Q: The target is an ACT domain-containing protein from Pseudonocardiaceae: MSITAFQVPAPRSSMLVRRRIATYFVGGVEQIPGLLEALGCLVHDLSVDVRDGVRESTMTCAVLIDAAEVEPLLNRLRDLTSVVSAELV

The starting nanobody, numbered sequentially along its chain, is: QVQLVESGGGLVQAGGSLRLSCAASERISDFIATGWFRQAPGKEREFVAAILAGGLLIDYADSVKGRFTISRDNNKNTISLQMNSLKPEDTAVYYCAASSSFSLSDYNDRFSHWGQGTQVTVSS

Modelled complex:
Amino acid sequence: MSITAFQVPAPRSSMLVRRRIATYFVGGVEQIPGLLEALGCLVHDLSVDVRDGVRESTMTCAVLIDAAEVEPLLNRLRDLTSVVSAELV
Amino acid sequence: QVQLVESGGGLVQAGGSLRLSCAASERISDFIATGWFRQAPGKEREFVAAILAGGLLIDYADSVKGRFTISRDNNKNTISLQMNSLKPEDTAVYYCAASSSFSLSDYNDRFSHWGQGTQVTVSS
């Protein structure tokens, strides 16, 4: 008997994935060092839009990281006091 | 509205040096991005150098790496461009620029404040 409908789970691995992350934060330029430190990895396509005193500021970047580390990374960003939200975009 | 005023341009022989300065009417540290662009006659404006992310990142165009150094002086509220080993192809009007936003993939679309420019001419 062969099992043709069984879906094999994706392997847990150091498979690198490219993700685009948007981080929405309160404050201005002074917040950027902490955001970059929390990312803890090489970033690409970095964009920042500072709106301090008017609305949330935005940092958008692309990262190439282990697929298993995507949610831990988002949670590190969300744990910062200045961060309103962090999400895949 | 922020005002940016460049100075330090002039005529210099190939191999020489010049230092450009840009004075800002608002505190330089309040901008997430500050930089220099240049435009030669008949060409599109091109990126030269930028201080980004509040000073954490510095980027240069490949054509000027190792010869040009961007810096800022928070006490004088200025941004400077030290240009060494100048070549005739560096001849252009140099513009100071600043913004509350930047994108590494598209510098020209993100800088919103521009100076009037200062001429740099490099003779052979």

A: All structures and binding effects discussed here are predictions, not measurements.

Q: What does S100G+L104F+S105L in CDR3 do in the first round?

A: The modelled interaction gets much weaker. Originally, binder S100 and L104 form backbone hydrogen bonds with target V50 and L46, respectively, and L104 also packs against L46, while S105 has no stable contact. The variant cannot be placed reliably, and no mutation can be blamed individually.

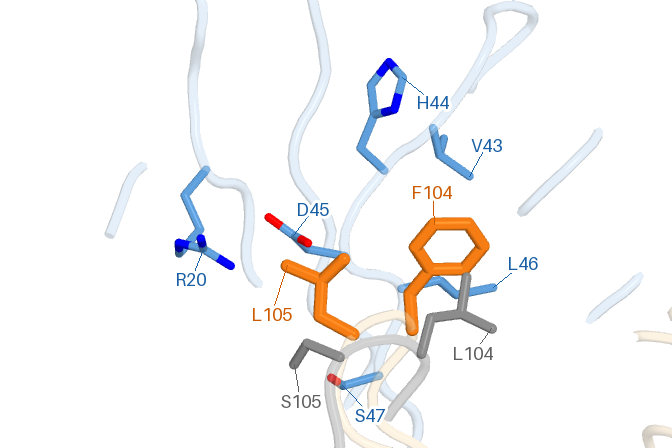
L104F+S105L is overlaid on the parent pose near target D45, L46 and S47, with old side chains gray, new ones orange and target residues blue. These views use one predicted model apiece and draw its polar contacts as dashes; the discussion ignores those that don't recur across predictions.

Q: What about L56E+L57F in CDR2?

A: It ranks far lower than the parent sequence, which is still the starting design. Binder L56 rests against target I32 and P33, and L57 grazes target L46. The new binding mode is uncertain, but a charged glutamate plausibly suits that nonpolar patch poorly.

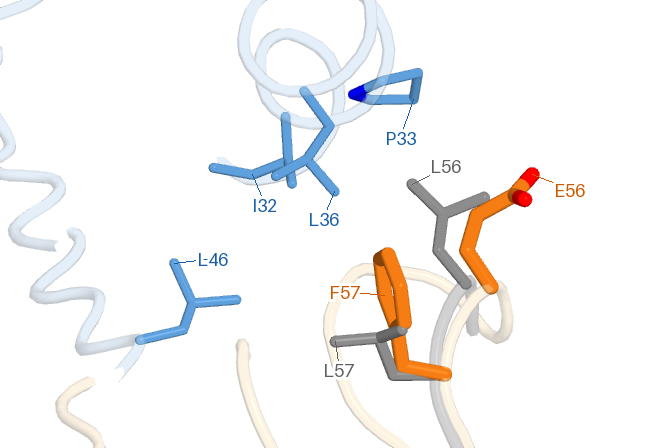
L56E+L57F is overlaid on the parent pose beside target I32, P33, L36 and L46.

Q: How does F102M+L104W in CDR3 fare?

A: The predicted effect is strongly negative. Binder F102 covers target L46 and V48 and bonds to the V48 backbone, while L104 also meets L46. No dependable pose emerges; losing the ring at 102 or adding bulk at 104 could spoil the fit.

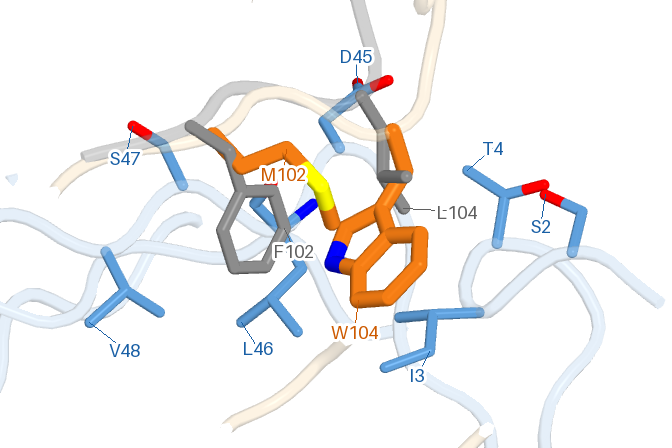
F102M+L104W appears with target L46, S47 and V48.

Q: And I32L+F102T+S103F?

A: The modelled interface deteriorates sharply, leaving no trustworthy arrangement. In the parent sequence, binder I32 in CDR1 nestles among target V29, I32, V48 and V50, and binder S103 hydrogen-bonds to target S47. Altered branching at 32, the lost ring at 102 and the lost hydroxyl at 103 might each contribute.

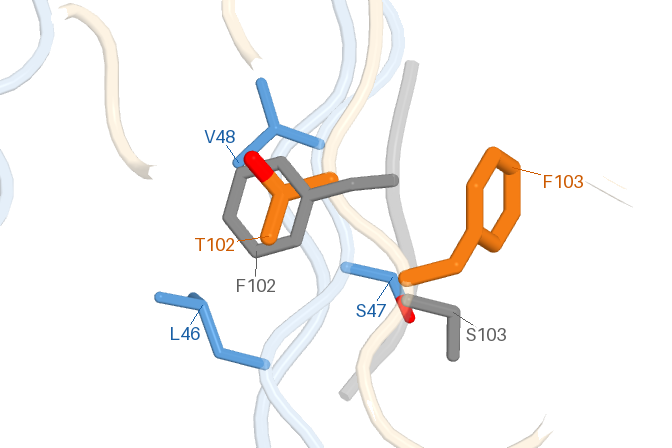
F102T+S103F is superimposed on the parent pose near target L46, S47 and V48.

Q: What happens with S29D+L56R+D106G, spanning all three CDRs?

A: It is predicted to be highly deleterious. Binder S29 only brushes target V29, and D106 has no persistent partner. That makes the charge replacing L56, beside target I32 and P33, a reasonable suspect, though the variant's contacts are unresolved.

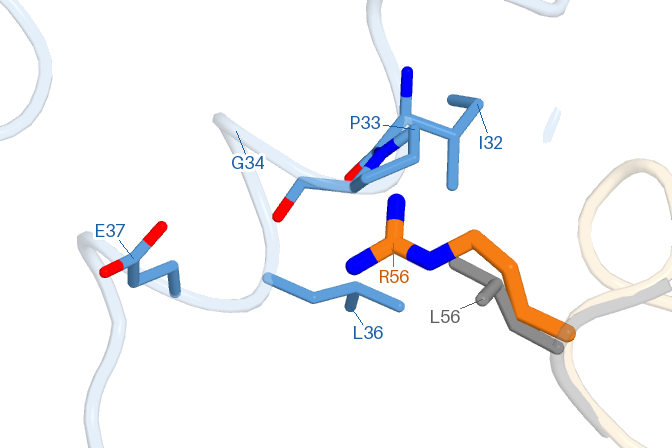
L56R is overlaid on the parent pose with target I32, P33 and L36.

Q: What does L104G do alone?

A: The design ranks much lower and has no reliable pose. Glycine could still form the backbone hydrogen bond to target L46, but it lacks a side chain to pack there and makes the loop more flexible. The leucine itself therefore seems important.

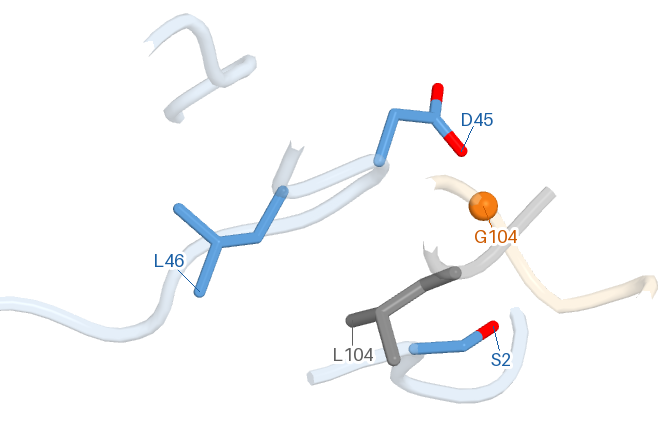
L104G is shown with target D45 and L46.

Q: How about S100R+L104F+S105M?

A: The modelled interaction becomes far weaker. The parent's backbone bonds to target V50 and L46 give way to an uncertain placement. L104F recurs from the first round, hinting that a rigid ring fits poorly against L46, but it is never isolated.

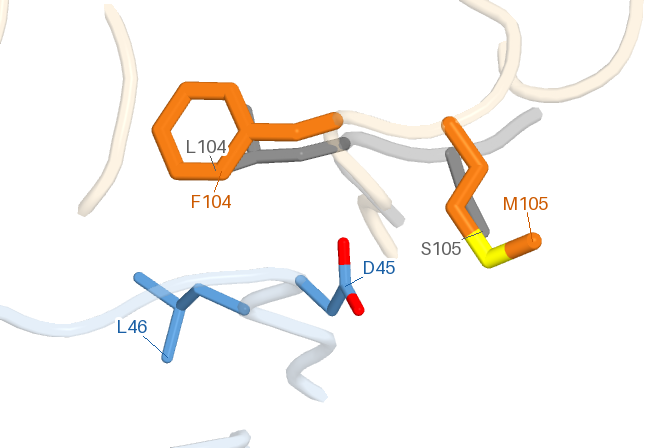
L104F+S105M appears beside target D45 and L46.

Q: And S101I in CDR3?

A: This mutation has a large negative predicted effect. Binder S101 lies against D49 on the target's strand. With no credible pose for the variant, one can only infer that a bulky, branched hydrocarbon is unwelcome beside that acidic residue.

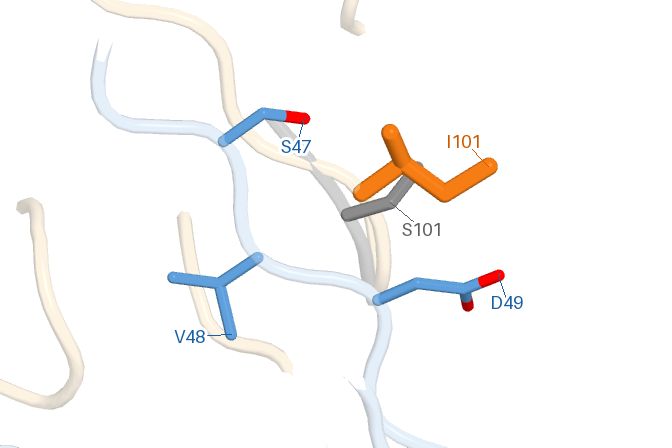
S101I is shown with target S47, V48 and D49.

Q: What comes of I32V+G54S+S105T?

A: It ranks lower, so the starting design remains the parent sequence. Valine shortens the binder side chain facing target V29, I32, V48 and V50, while serine enlarges CDR2 position 54, which skims V29. Binder S105 has no firm contact to lose. The resulting pose is uncertain, as is the cause.

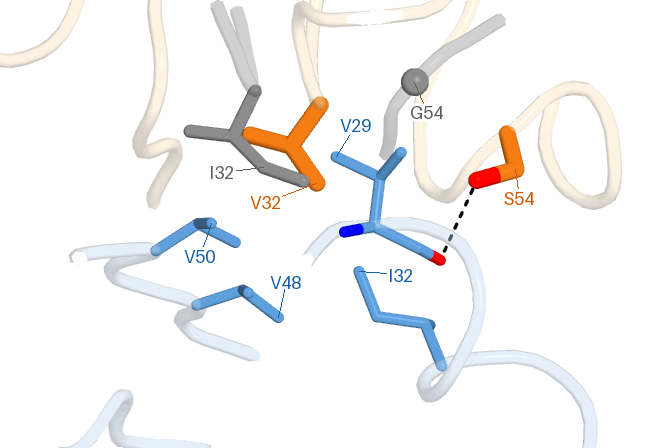
I32V+G54S appears with target V29, I32, V48 and V50.

Q: What does S100F do?

A: The modelled interface improves, and S100F enters the parent sequence. Binder F100 keeps serine's backbone hydrogen bond to target V50. Elsewhere, binder I32 loses its packing with target I32, as does binder L56 with target I32 and P33. These contacts do not explain the gain.

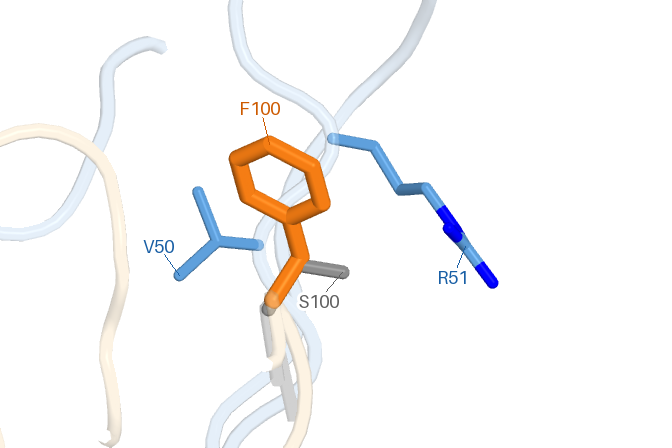
S100F is shown beside target V50 and R51.

Q: On that background, what about I32Q+L56P+L104F?

A: The combination is predicted to be severely deleterious, with no well-defined complex. Glutamine brings a polar amide to where binder I32 meets target V29, V48 and V50. Proline constrains CDR2 where L56 now only grazes target I32 and L36, and L104F alters the partner of target L46. Any of these could matter.

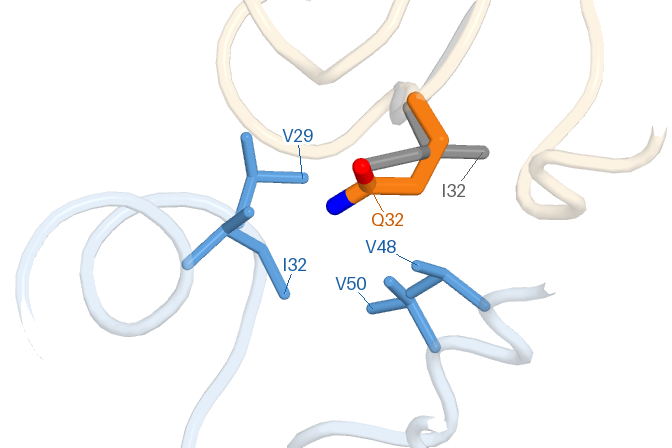
I32Q is overlaid on the parent pose among target V29, I32, V48 and V50.

Q: And D30K in CDR1?

A: The modelled interaction weakens greatly, and the nanobody's placement becomes unreliable. Binder D30 has only marginal contact with target V29 and V50, which does not account for so large an effect. Reversing the charge might disturb the loop.

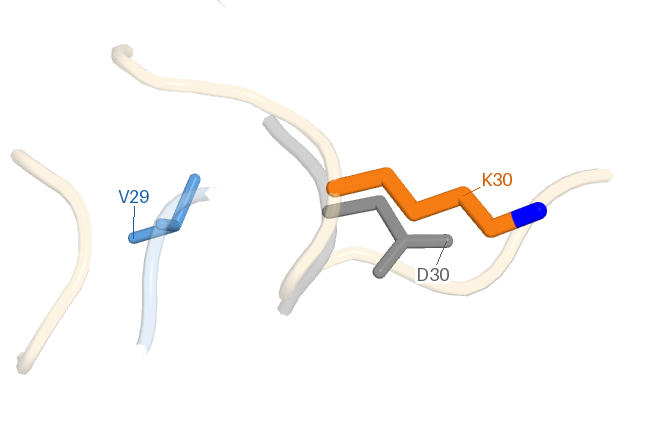
D30K is superimposed on the parent pose near target V29.

Q: How does S29T+A53F turn out?

A: It ranks higher, and both mutations carry forward. In CDR2, A53 has no lasting contact, whereas F53 reaches target L46 and V48. Binder T29, like serine, only brushes target V29. Meanwhile, binder F102 stops packing against L46, and S103 trades its hydrogen bond with target S47 for packing. The new ring covering hydrophobic surface is the likeliest explanation, although the round does not separate the mutations.

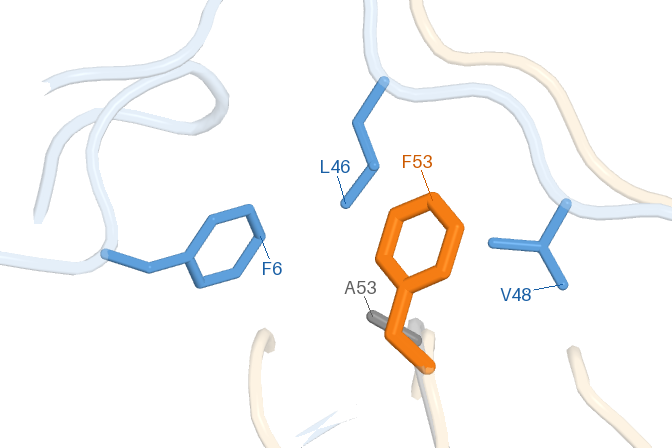
A53F appears with target F6, L46 and V48.

Q: What about F31L+I32V+F102Y?

A: The modelled interaction gets stronger, making this the parent sequence. The mutated positions keep their contacts: binder L31 skims target V29, V32 sits against V29, V48 and V50, and Y102 bonds to the V48 backbone. However, the pose shifts. Binder T29 gains a backbone hydrogen bond with target V29, and binder D30 settles against V50 while approaching the like-charged target D52. The closer CDR1 fit may outweigh that repulsion, but no single mutation can take credit.

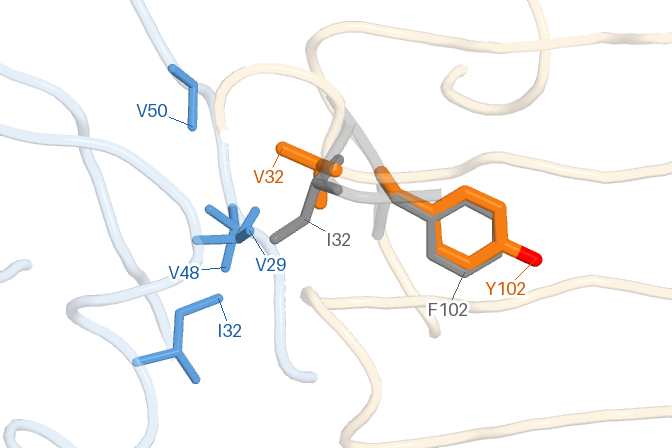
I32V+F102Y is shown with target V29, I32, V48 and V50.

Q: What follows from T29I+Y102E+S103T?

A: The modelled interface deteriorates badly. In the parent sequence, binder T29 and Y102 bond to the backbones of target V29 and V48, and S103 leans on target S47. The new contacts cannot be assigned, though replacing a ring with a charge near hydrophobic V48 is a plausible cost.

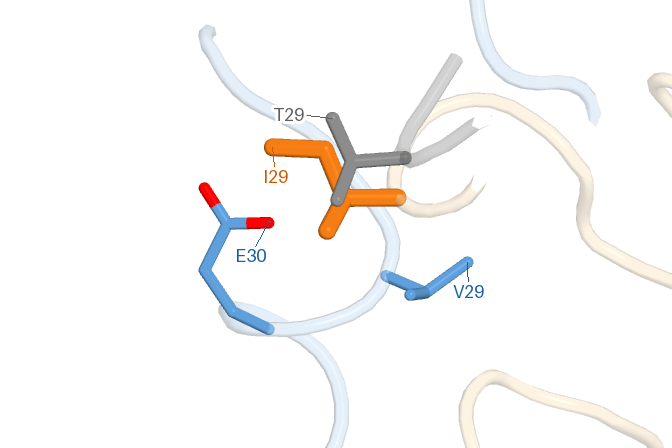
T29I appears beside target V29 and E30.

Q: And Y102R by itself?

A: Its predicted effect is strongly negative, and no convincing pose remains. Arginine has the same backbone groups that tyrosine uses to bond with target V48, so the side chain appears to matter. An aromatic ring may support this stretch of CDR3 better than a flexible, charged chain.

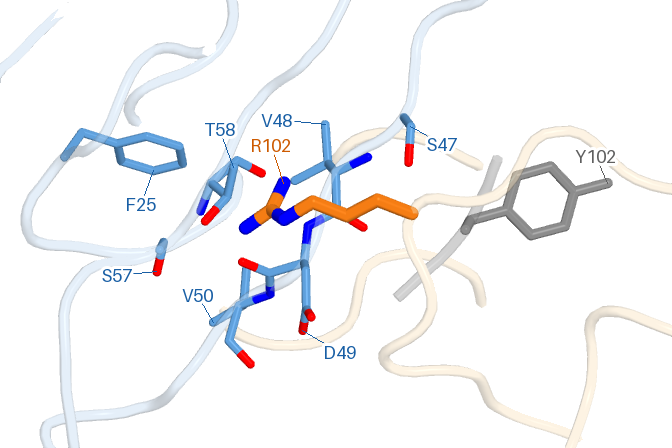
Y102R is overlaid on the parent pose near target S47, V48, D49 and V50.

Q: How does V32L+L104S do?

A: It ranks far below the parent sequence and cannot be positioned with confidence. Leucine may fit poorly where binder V32 meets target V29, V48 and V50, while serine gives up the hydrophobic side chain against target L46. The latter echoes L104G, but the two effects are not separated.

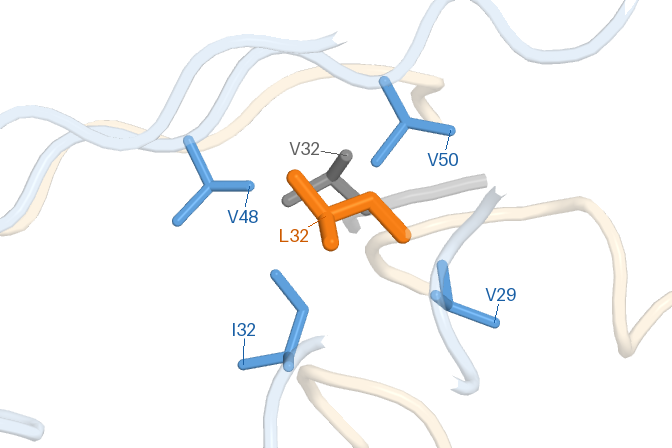
V32L is shown among target V29, I32, V48 and V50.

Q: Which design ranks highest overall?

A: The one carrying S29T+F31L+I32V+A53F+S100F+F102Y, which ranks far above the start and has a confidently predicted interface. Its sequence is: QVQLVESGGGLVQAGGSLRLSCAASERITDLVATGWFRQAPGKEREFVAAILFGGLLIDYADSVKGRFTISRDNNKNTISLQMNSLKPEDTAVYYCAASFSYSLSDYNDRFSHWGQGTQVTVSS

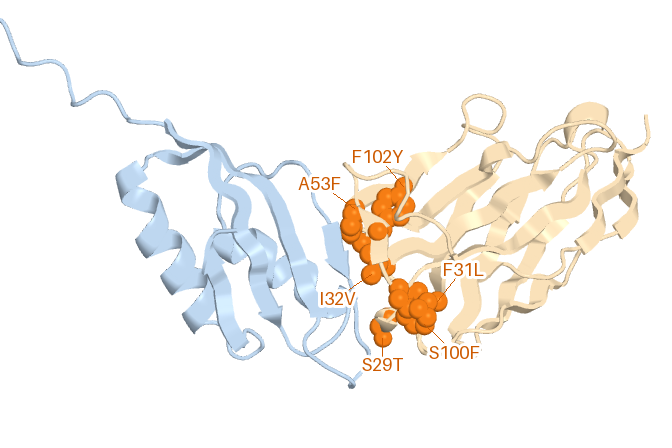
The whole complex has the target in pale blue and the binder in pale orange, with side chains that differ from the start as orange spheres.

Q: What does this target want from a binder?

A: The predictions favor a CDR3 running along the target's strand, with binder F100, Y102 and L104 making backbone hydrogen bonds to target V50, V48 and L46. They prefer phenylalanine at 100, a small serine at 101 against target D49, an aromatic ring at 102 and leucine at 104.

They also favor hydrophobic cover alongside: binder V32 against target V29, V48 and V50, binder F53 against target I32, L46 and V48, and binder L56 against target L36. In CDR1, T29 bonds to the target V29 backbone and D30 rests on target V50, although binder D30 and E26 both lie near the like-charged target D52.

The clearest things to avoid are D30K, S101I, Y102R and L104G, each predicted to be highly deleterious alone. Charge at 56, aromatics at 104, and leucine or glutamine at 32 also look unfavorable, but that evidence comes only from combined mutations.